Side-chain replacements in an antibody Fv designed against an acylphosphatase

The target was an acylphosphatase from the Bacteroidota/Chlorobiota group.

Target sequence: MKKNNMMREWVTRHIIVRGRVQGVGFRVFVRDVAVAFDIRGWVKNNPDGSLELVAHGIKENFQSFVEQIEIGPPSSRVDQVEVQTSEIDTSDSMFRIIA

Starting Fv, numbered sequentially along each chain: VH: QVQLQESGAELVRPGASVKLSCKASGYNIIKYIINWVKQRPGQGLEWIGNILPVIDIANYNQKFKDKATLTVDKSSNTAYIQLSSPTSEDSAVYYCTRLTSKGDYWGQGTTLTVSA VL: DIQLTQSPALMSASPGEKVTMTCSASSSVGKMYWYQQKPRSSPKPWIYLTSNLASGVPARFSGSGSGTSYSLTISSMEAEDAATYYCQQRSGFPFTFGGGTKLELK

Computed backbone of the complex, before any changes:
């Protein structure tokens, strides 16, 4: 059985996206990109108009994931992306949209 | 070392479809967004569109949606732009770029000339 | 579409002079990117995220701004700074560039 000696570094990030980021298909865009990069976690719209994510995945894929988020879907305007370290429950194997 | 190497200059007649290439080295092109930019002499820079290979989506500037087709070949690590029905207005330098929040990578540009 | 208007379109400066050029957006953007381009060369990344200098850019350059108003400043003009400078926004599709400011050595 192959063992964790080849383990890649997993990271967890808490991300806030500001701008015109609600009502523009952004949560679906984030989920689609996250699935493609094997990123686990969730995304939601906040009452203040921002988009909030917790994202958990292999470190090598996070740079590309964040670059996609910084661009966003065509109808969006991304003004700021705040990225912080975070803890996440690793029992979640999916990326979900939560209200 | 990330590099984008574009194909050589092209001379075509009006109406003859043309495909320009952009080979990435130093990274896997599938994982990142590739943008295309047009520059006509004396006209500044225009964004044509981009391609997100990981989810197989291309986004086009409305001005170019019926002119340009963006693709990526995973096996050759190469992006392409195909220009349909070229006219003299399509004579320009075409750049492929990887735009990042911490700096960009630009190809050297491909000069396309559409002769009358 | 977000239109970027650069001013002035053309300017001259003597060595040692302070140079300021502007880029105005038709609607609010979060960040601005700047490029330097010399004749027969590709655009070179110059300033990213409004105020960060790209690799190899001399410290005499700076960028600032927010919302709809952005600027690029050279604290002391050098002969090698003569070029065309373009601003770019990536906040909304289509991405757009300004028309450029051509800076000439006087």
């Amino acid at each position: 059985m192959k063992k964790n000696n080849m383990m890649r570094e997993w990271v967890t990030r808490h991300i806030i996206v500001r701008g015109r980021v609600q009502g523009v298909g952004f949560r679906v865009f984030v989920r689609d990109v996250a699935v493609a990069f094997d990123i686990r976690g969730w995304v939601k719209n906040n009452p203040d108009g921002s988009l909030e994510l917790v994202a958990h995945g292999i470190k090598e894929n996070f740079q590309s994931f964040v670059e996609q988020i910084e661009i966003g879907p065509p109808s969006s305007r991304v003004d700021q992306v705040e990225v912080q370290t975070s803890e996440i429950d690793t029992s979640d194997s999916m990326f979900r949209i939560i209200a | 070392q990330v590099q984008l190497q574009e194909s050589g200059a092209e001379l075509v007649r009006p109406g003859a479809s043309v495909k320009l290439s952009c080979k990435a080295s130093g990274y896997n092109i599938i994982k990142y967004i590739i943008n295309w930019v047009k520059q006509r002499p004396g006209q500044g820079l225009e964004w044509i569109g981009n391609i997100l290979p990981v989810i197989d989506i291309a986004n086009y500037n409305q001005k170019f949606k019926d002119k340009a087709t963006l693709t990526v070949d995973k096996s050759s690590n190469t992006a392409y732009i195909q220009l349909s029905s070229p006219t003299s207005e399509d004579s320009a330098v075409y750049y492929c770029t990887r735009l990042t929040s911490k700096g960009d990578y630009w190809g050297q540009g491909t000069t396309l000339t559409v002769s009358a | 579409d977000i239109q970027l208007t650069q001013s002035p379109a053309l300017m001259s400066a003597s060595p040692g002079e302070k140079v300021t050029m502007t880029c105005s957006a038709s609607s609010s953007v979060g960040k601005m990117y700047w490029y330097q381009q010399k004749p027969r060369s590709s655009p070179k990344p110059w300033i990213y995220l409004t105020s960060n200098l790209a690799s190899g850019v001399p410290a005499r350059f700076s960028g600032s701004g927010s919302g709809t108003s952005y600027s690029l400043t050279i604290s002391s003009m050098e002969a090698e700074d003569a070029a065309t400078y373009y601003c770019q926004q990536r906040s909304g599709f289509p991405f757009t560039f300004g028309g450029g400011t051509k800076l000439e050595l006087k």

All structures and binding outcomes described here were computed predictions rather than measurements.

Trial 1. Replacing S with K at heavy-chain position 101, in CDR-H3, weakened the modelled interaction. The serine had made a hydrogen bond to E70 on a target helix. Lysine might seem a natural partner for glutamate, but the variant could not be placed on the target with confidence, so the long side chain may have lacked room. The starting sequence remained the working design.

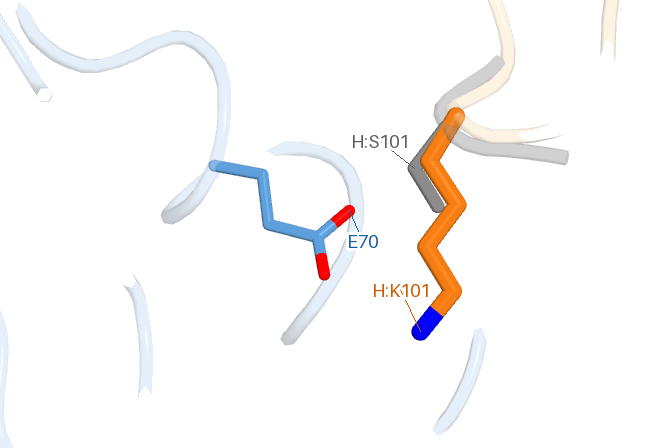
Heavy-chain S to K at position 101 near target E70, with the old side chain in gray, the new one in orange and the target in blue. Each close-up shows one of several predicted models, with close polar atoms joined by dashes; the description keeps to bonds found in a majority of the models.

Trial 2. Two replacements, L to T at heavy-chain position 99 (CDR-H3) and F to Y at light-chain position 93 (CDR-L3), together ranked higher. The leucine had only grazed target E67, and threonine had no consistent partner. Tyrosine preserved the aromatic contact with target I71 and P74. Hydrogen bonds appeared from the heavy-chain S101 backbone to target E67 and from light-chain K31 to the target V78 backbone, while heavy-chain Y32 left target S64 and E67. Neither replacement could be credited alone, and both entered the working design.

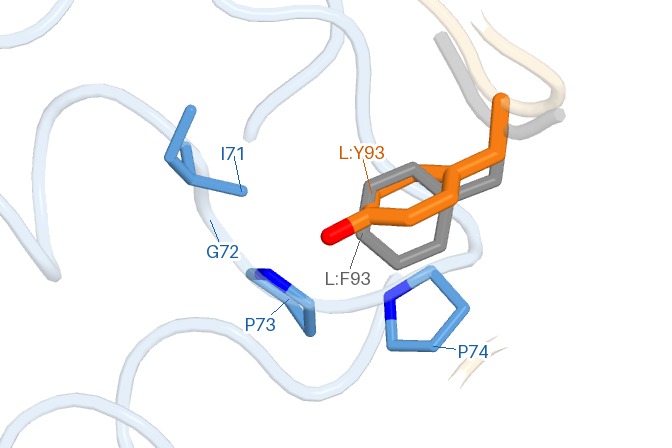
Light-chain F to Y at position 93, beside target I71, G72, P73 and P74.

Trial 3. The replacement F to L at light-chain position 95, in CDR-L3, was predicted to be harmful. Phenylalanine had rested against target I71, whereas leucine made no lasting contact, perhaps because of its shorter reach. Heavy-chain Y32 returned to target E67, but the heavy-chain S101 backbone lost its hydrogen bond to that residue. Phenylalanine was retained.

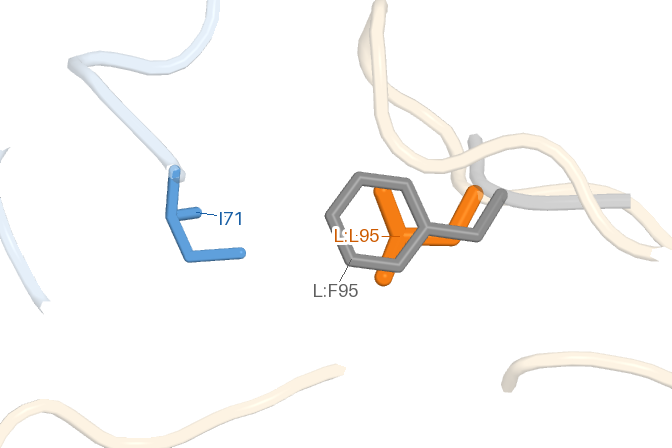
Light-chain F to L at position 95, with target I71.

Trial 4. With Y to N at light-chain position 93, the design was far less likely to bind, by the model. The ring had covered target I71 and P74, where a helix gives way to a loop, but asparagine merely brushed P74. A small polar amide was probably a poor cover for this nonpolar patch. A new contact between heavy-chain L52 and target Q68 did not compensate, and tyrosine stayed.

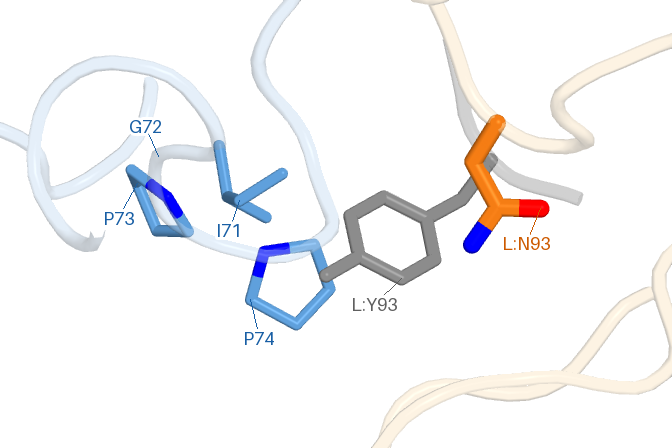
Light-chain Y to N at position 93, facing target residues I71 to P74.

Trial 5. Changing V to K at light-chain position 29, in CDR-L1, gave a design that ranked lower. Valine had lain at the fringe of target D79, and lysine only skimmed target R77 and D79 without forming a salt bridge. Nearby light-chain K31 lost its hydrogen bond to the target V78 backbone, suggesting that valine mattered by supporting the loop. The replacement was dropped.

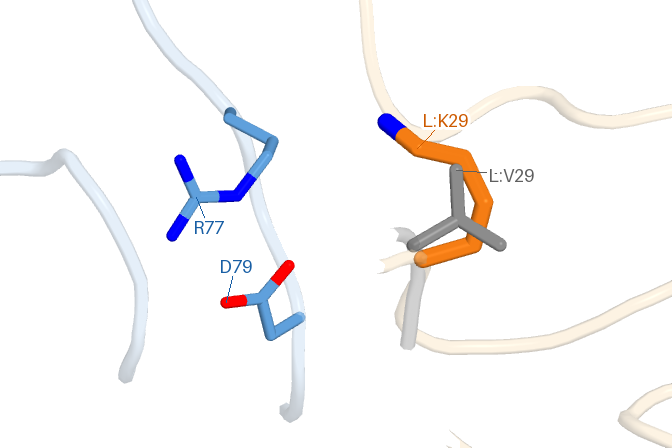
Light-chain V to K at position 29, near target R77 and D79.

Trial 6. The modelled interaction became much weaker when S to G at heavy-chain position 101 was combined with S to Y at light-chain position 91 (CDR-L3). The heavy-chain serine had hydrogen-bonded to target E67 and lain against E70, while the light-chain serine had paired backbone to backbone with target V78. The variant had no reliable placement. Glycine may have loosened CDR-H3, or tyrosine may have crowded the target strand, but the effects could not be separated. Both serines were kept.

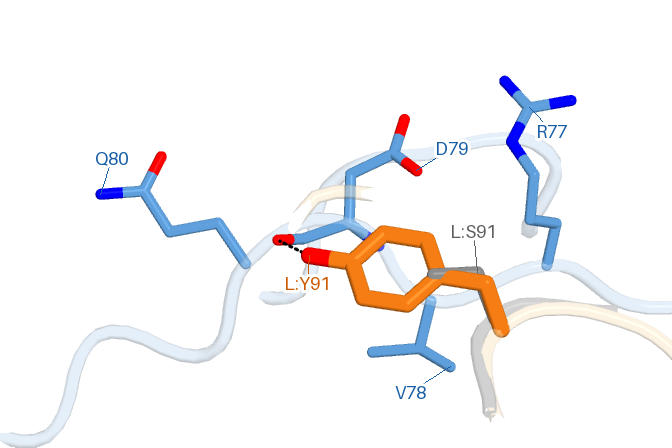
Light-chain S to Y at position 91, alongside target R77, V78, D79 and Q80.

Trial 7. A replacement of V with M at heavy-chain position 54, in CDR-H2, ranked far lower. Both residues contacted A36 and F37 on a target helix. Neighbouring heavy-chain I55 lost target D32, although heavy-chain Y32 gained target S64 and E67, and light-chain S91 gained target R77. These shifts did not explain so large a penalty; possibly the long, flexible methionine fitted less snugly than compact valine. The working design was unchanged.

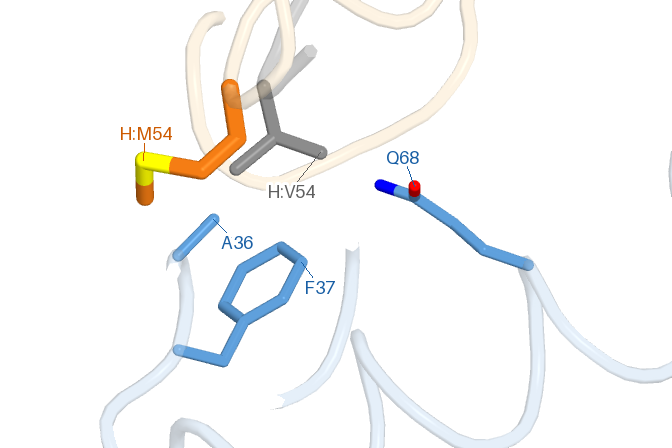
Heavy-chain V to M at position 54, with target A36, F37 and Q68.

Trial 8. For K to R at heavy-chain position 31, in CDR-H1, the modelled interaction grew stronger. Lysine had touched target F37 and hydrogen-bonded to N61, with its backbone bonded to S64 and Q68. Arginine gave up F37 but kept hydrogen bonds to the others. It also lay along target E60, forming a salt bridge and a hydrogen bond to that residue's backbone, and heavy-chain Y32 regained target E67. The broad guanidinium group probably suited this cluster of acceptors better than a single amine. Arginine was carried forward.

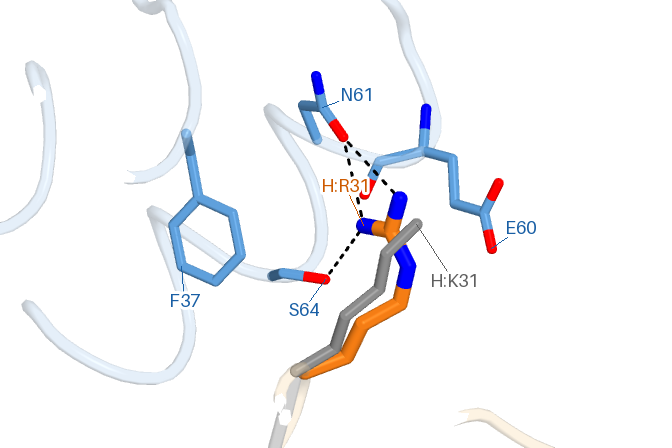
Heavy-chain K to R at position 31, among target F37, E60, N61 and S64.

Trial 9. Made together, L to A at heavy-chain position 52 (CDR-H2) and K to S at light-chain position 31 (CDR-L1) were predicted to be very harmful. Leucine had supplied a hydrophobic contact with target F29, and lysine a hydrogen bond to the target V78 backbone. No trustworthy arrangement of the complex emerged with the shorter side chains. Either or both may have fallen short of their partners, and neither was adopted.

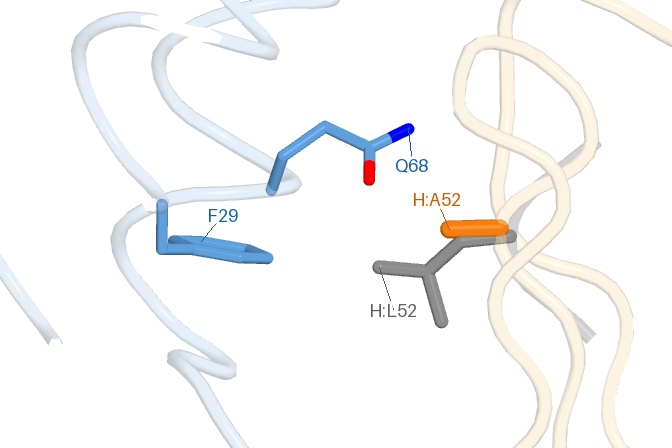
Heavy-chain L to A at position 52, near target F29 and Q68.

Trial 10. On its own, K to N at light-chain position 31 made the design less likely to bind, by the model. The hydrogen bond to the target V78 backbone gave way to a marginal contact with D79, and heavy-chain S101 moved off target E70. Asparagine can donate hydrogen bonds, but presumably lacked the reach and positive charge that suited this acidic neighbourhood. Lysine remained in place.

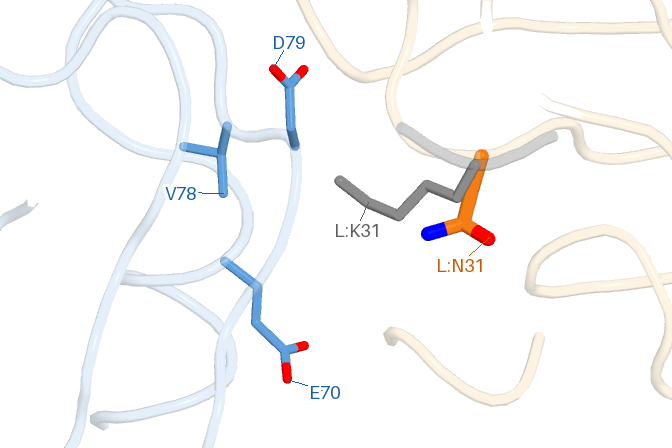
Light-chain K to N at position 31, with target E70, V78 and D79.

Trial 11. The design carrying Y to Q at light-chain position 93 ranked lower. Glutamine held on to target P74 but lost I71, and a new salt bridge between light-chain K31 and target E70 did not make up for it. Both amides tried here had lost I71, which phenylalanine and tyrosine each reached, suggesting a need for a broad ring. Tyrosine was again retained.

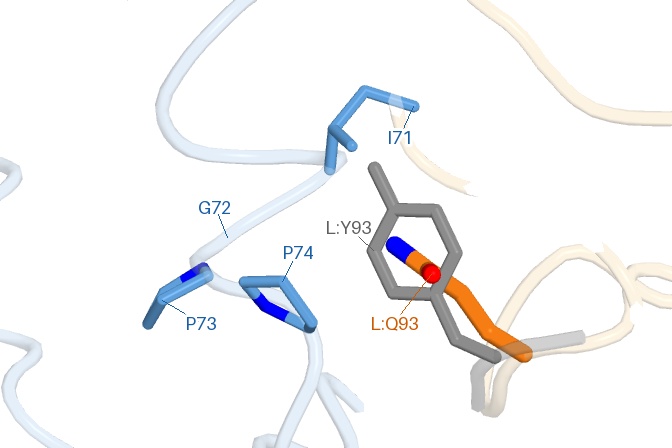
Light-chain Y to Q at position 93, next to target I71, G72, P73 and P74.

Trial 12. Exchanging I for L at heavy-chain position 33, in CDR-H1, greatly weakened the modelled interaction. Isoleucine had met target Q68 and I71, while leucine met only I71. Backbone hydrogen bonds from heavy-chain R31 to target Q68 and from light-chain S91 to target V78 disappeared. Heavy-chain L52 gained a contact with target Q68, and heavy-chain S101 a hydrogen bond to target E70. Changes across both chains suggested that moving the side-chain branch had shifted the whole fit. Isoleucine was kept.

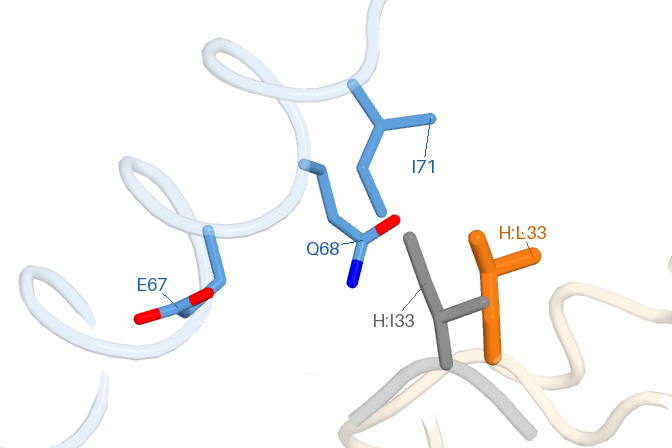
Heavy-chain I to L at position 33, against target E67, Q68 and I71.

Trial 13. Replacing S with A at light-chain position 91 was predicted to be harmful. Serine had bonded to the target V78 backbone through both its hydroxyl and its own backbone. Alanine made neither bond and simply leaned on target R77. The hydroxyl therefore seemed to help hold CDR-L3 against the strand, and serine stayed in the working design.

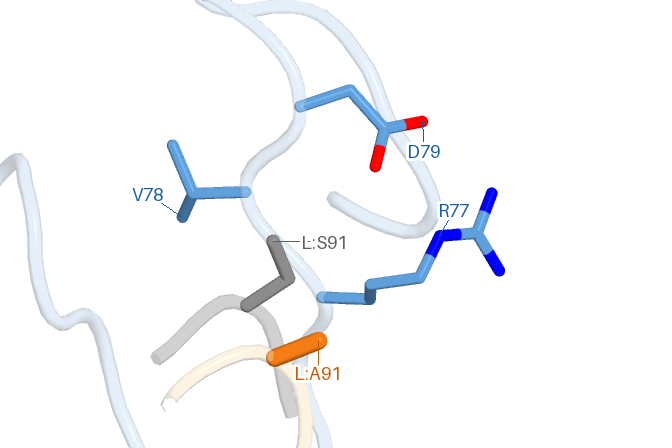
Light-chain S to A at position 91, beside target R77, V78 and D79.

Trial 14. A weaker modelled interaction followed G to K at light-chain position 30, in CDR-L1. Glycine had made only light contact with target D79, and lysine pressed against it without forming a salt bridge. Meanwhile, light-chain K31 and the light-chain S91 backbone lost their hydrogen bonds to target V78. The added bulk probably interfered with a close approach to the strand. Glycine was retained.

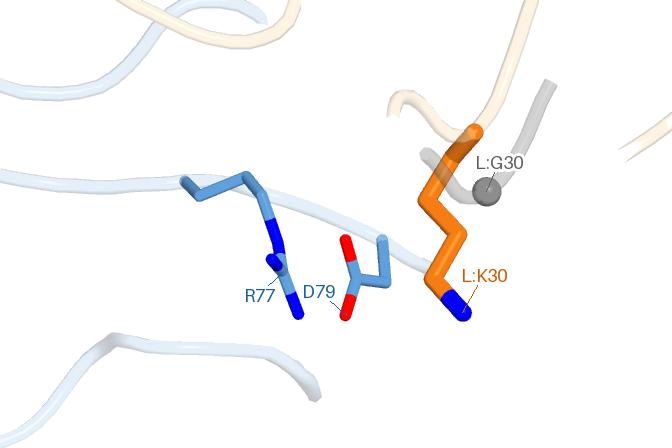
Light-chain G to K at position 30, near target R77 and D79.

Trial 15. The replacement Y to N at heavy-chain position 32, in CDR-H1, left the ranking about the same. Tyrosine had lain over target S64 and E67, whereas asparagine scarcely reached Q68. Heavy-chain R31 lost its salt bridge to target E60 and its backbone bond to Q68 but picked up F37, and heavy-chain T99 met target I71. These nonpolar gains may have offset the losses. With no advantage shown, tyrosine stayed.

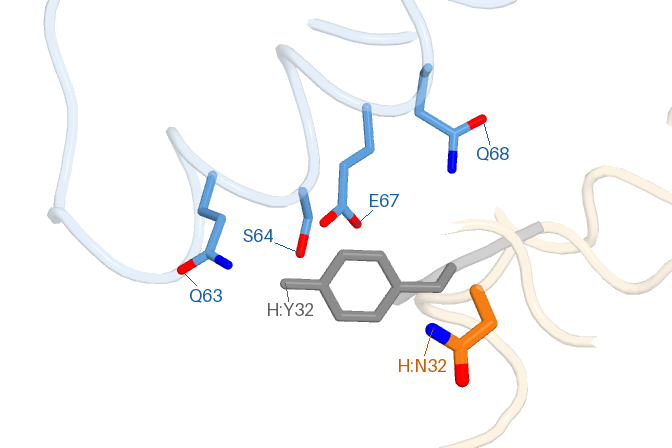
Heavy-chain Y to N at position 32, with target Q63, S64, E67 and Q68.

Trial 16. With M to Y at light-chain position 32, in CDR-L1, the design was more likely to bind, by the model. Neither residue maintained contact with the target. However, adjacent light-chain K31 traded its hydrogen bond to the target V78 backbone for a salt bridge and a hydrogen bond to target E70, the latter to its backbone, while resting against V78. The ring may have acted indirectly by reshaping or steadying the loop. Tyrosine joined the working design.

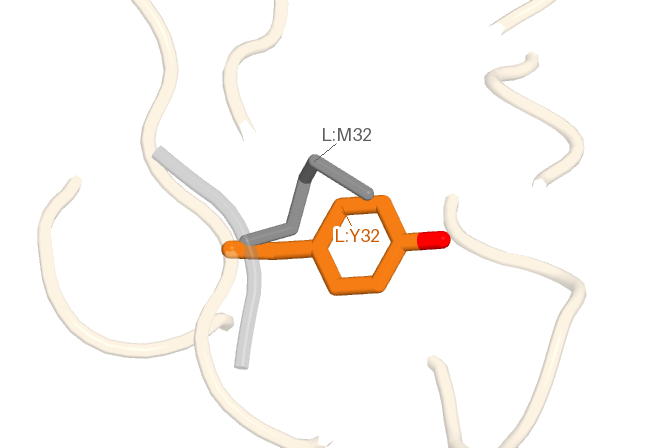
Light-chain M to Y at position 32, with no target residue close enough to be drawn.

Trial 17. Combining I to L at heavy-chain position 55 (CDR-H2) with F to L at light-chain position 95 was predicted to be harmless, though no improvement. The heavy-chain leucine kept target F29, D32 and V33, and this time the light-chain leucine did reach target I71. Light-chain S91 gained target D79 as heavy-chain V54 lost target A36. The contrast with trial 3 could have reflected the accompanying replacement or those adopted since. Neither leucine was carried forward.

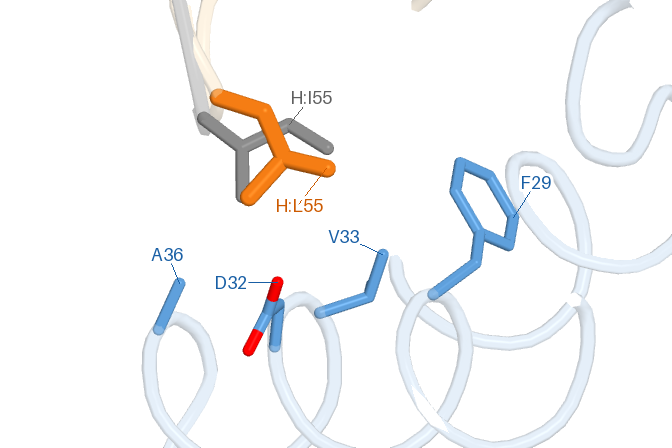
Heavy-chain I to L at position 55, facing target F29, D32, V33 and A36.

Trial 18. Changing T to K at heavy-chain position 100, in CDR-H3, left the modelled interaction essentially unchanged. Both side chains lay against target E67, and lysine formed no salt bridge with it. Proximity to a glutamate was apparently not enough to make the charge useful, and threonine was retained.

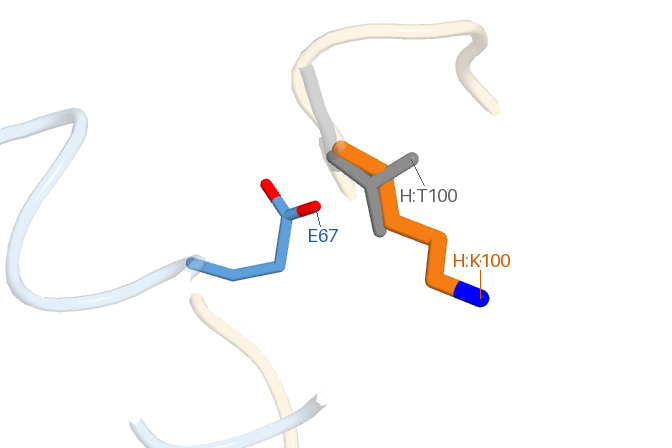
Heavy-chain T to K at position 100, next to target E67.

The best design was that of trial 16, which ranked far higher than the start and had a confidently predicted interface. It carried K to R at heavy-chain position 31, L to T at heavy-chain position 99, M to Y at light-chain position 32 and F to Y at light-chain position 93.

Final Fv: VH: QVQLQESGAELVRPGASVKLSCKASGYNIIRYIINWVKQRPGQGLEWIGNILPVIDIANYNQKFKDKATLTVDKSSNTAYIQLSSPTSEDSAVYYCTRTTSKGDYWGQGTTLTVSA VL: DIQLTQSPALMSASPGEKVTMTCSASSSVGKYYWYQQKPRSSPKPWIYLTSNLASGVPARFSGSGSGTSYSLTISSMEAEDAATYYCQQRSGYPFTFGGGTKLELK

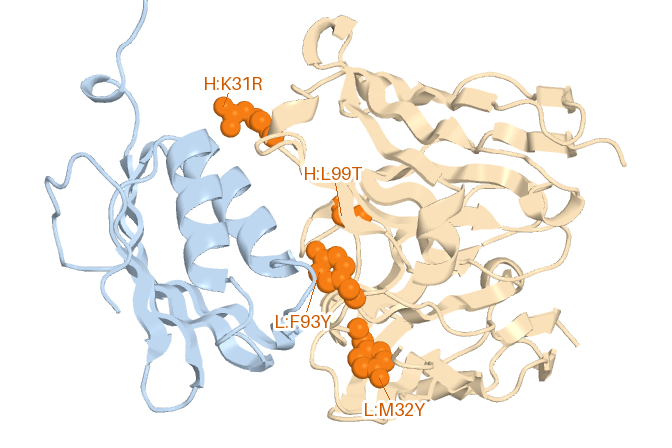
The whole final complex, with the target in pale blue, the binder in pale orange and the side chains that differ from the start as orange spheres.

Overall, the predictions favored closely fitted nonpolar side chains on the target's hydrophobic patches. Around target I71 and P74, they favored isoleucine at heavy-chain position 33 and an aromatic ring at light-chain position 93, where the final tyrosine also touched target P73 and hydrogen-bonded to the G72 backbone. Phenylalanine was the safer choice at light-chain position 95. Target F29, V33, A36 and F37 were covered by heavy-chain L52, V54 and I55, with compact valine strongly preferred to methionine.

The predictions also favored long basic residues where they could pair with target glutamates: heavy-chain R31 with E60, and light-chain K31 with E70, apparently aided by light-chain Y32. Small residues suited the close approaches, namely heavy-chain S101 at target E67 and E70, and light-chain G30 and S91 along the target strand at V78 and D79. Heavy-chain positions 32 and 100 tolerated the replacements tried. The changes to avoid, by the model, were amides at light-chain positions 31 and 93, leucine at heavy-chain position 33, loss of the light-chain S91 hydroxyl, and lysines added merely because an acidic target residue lay nearby.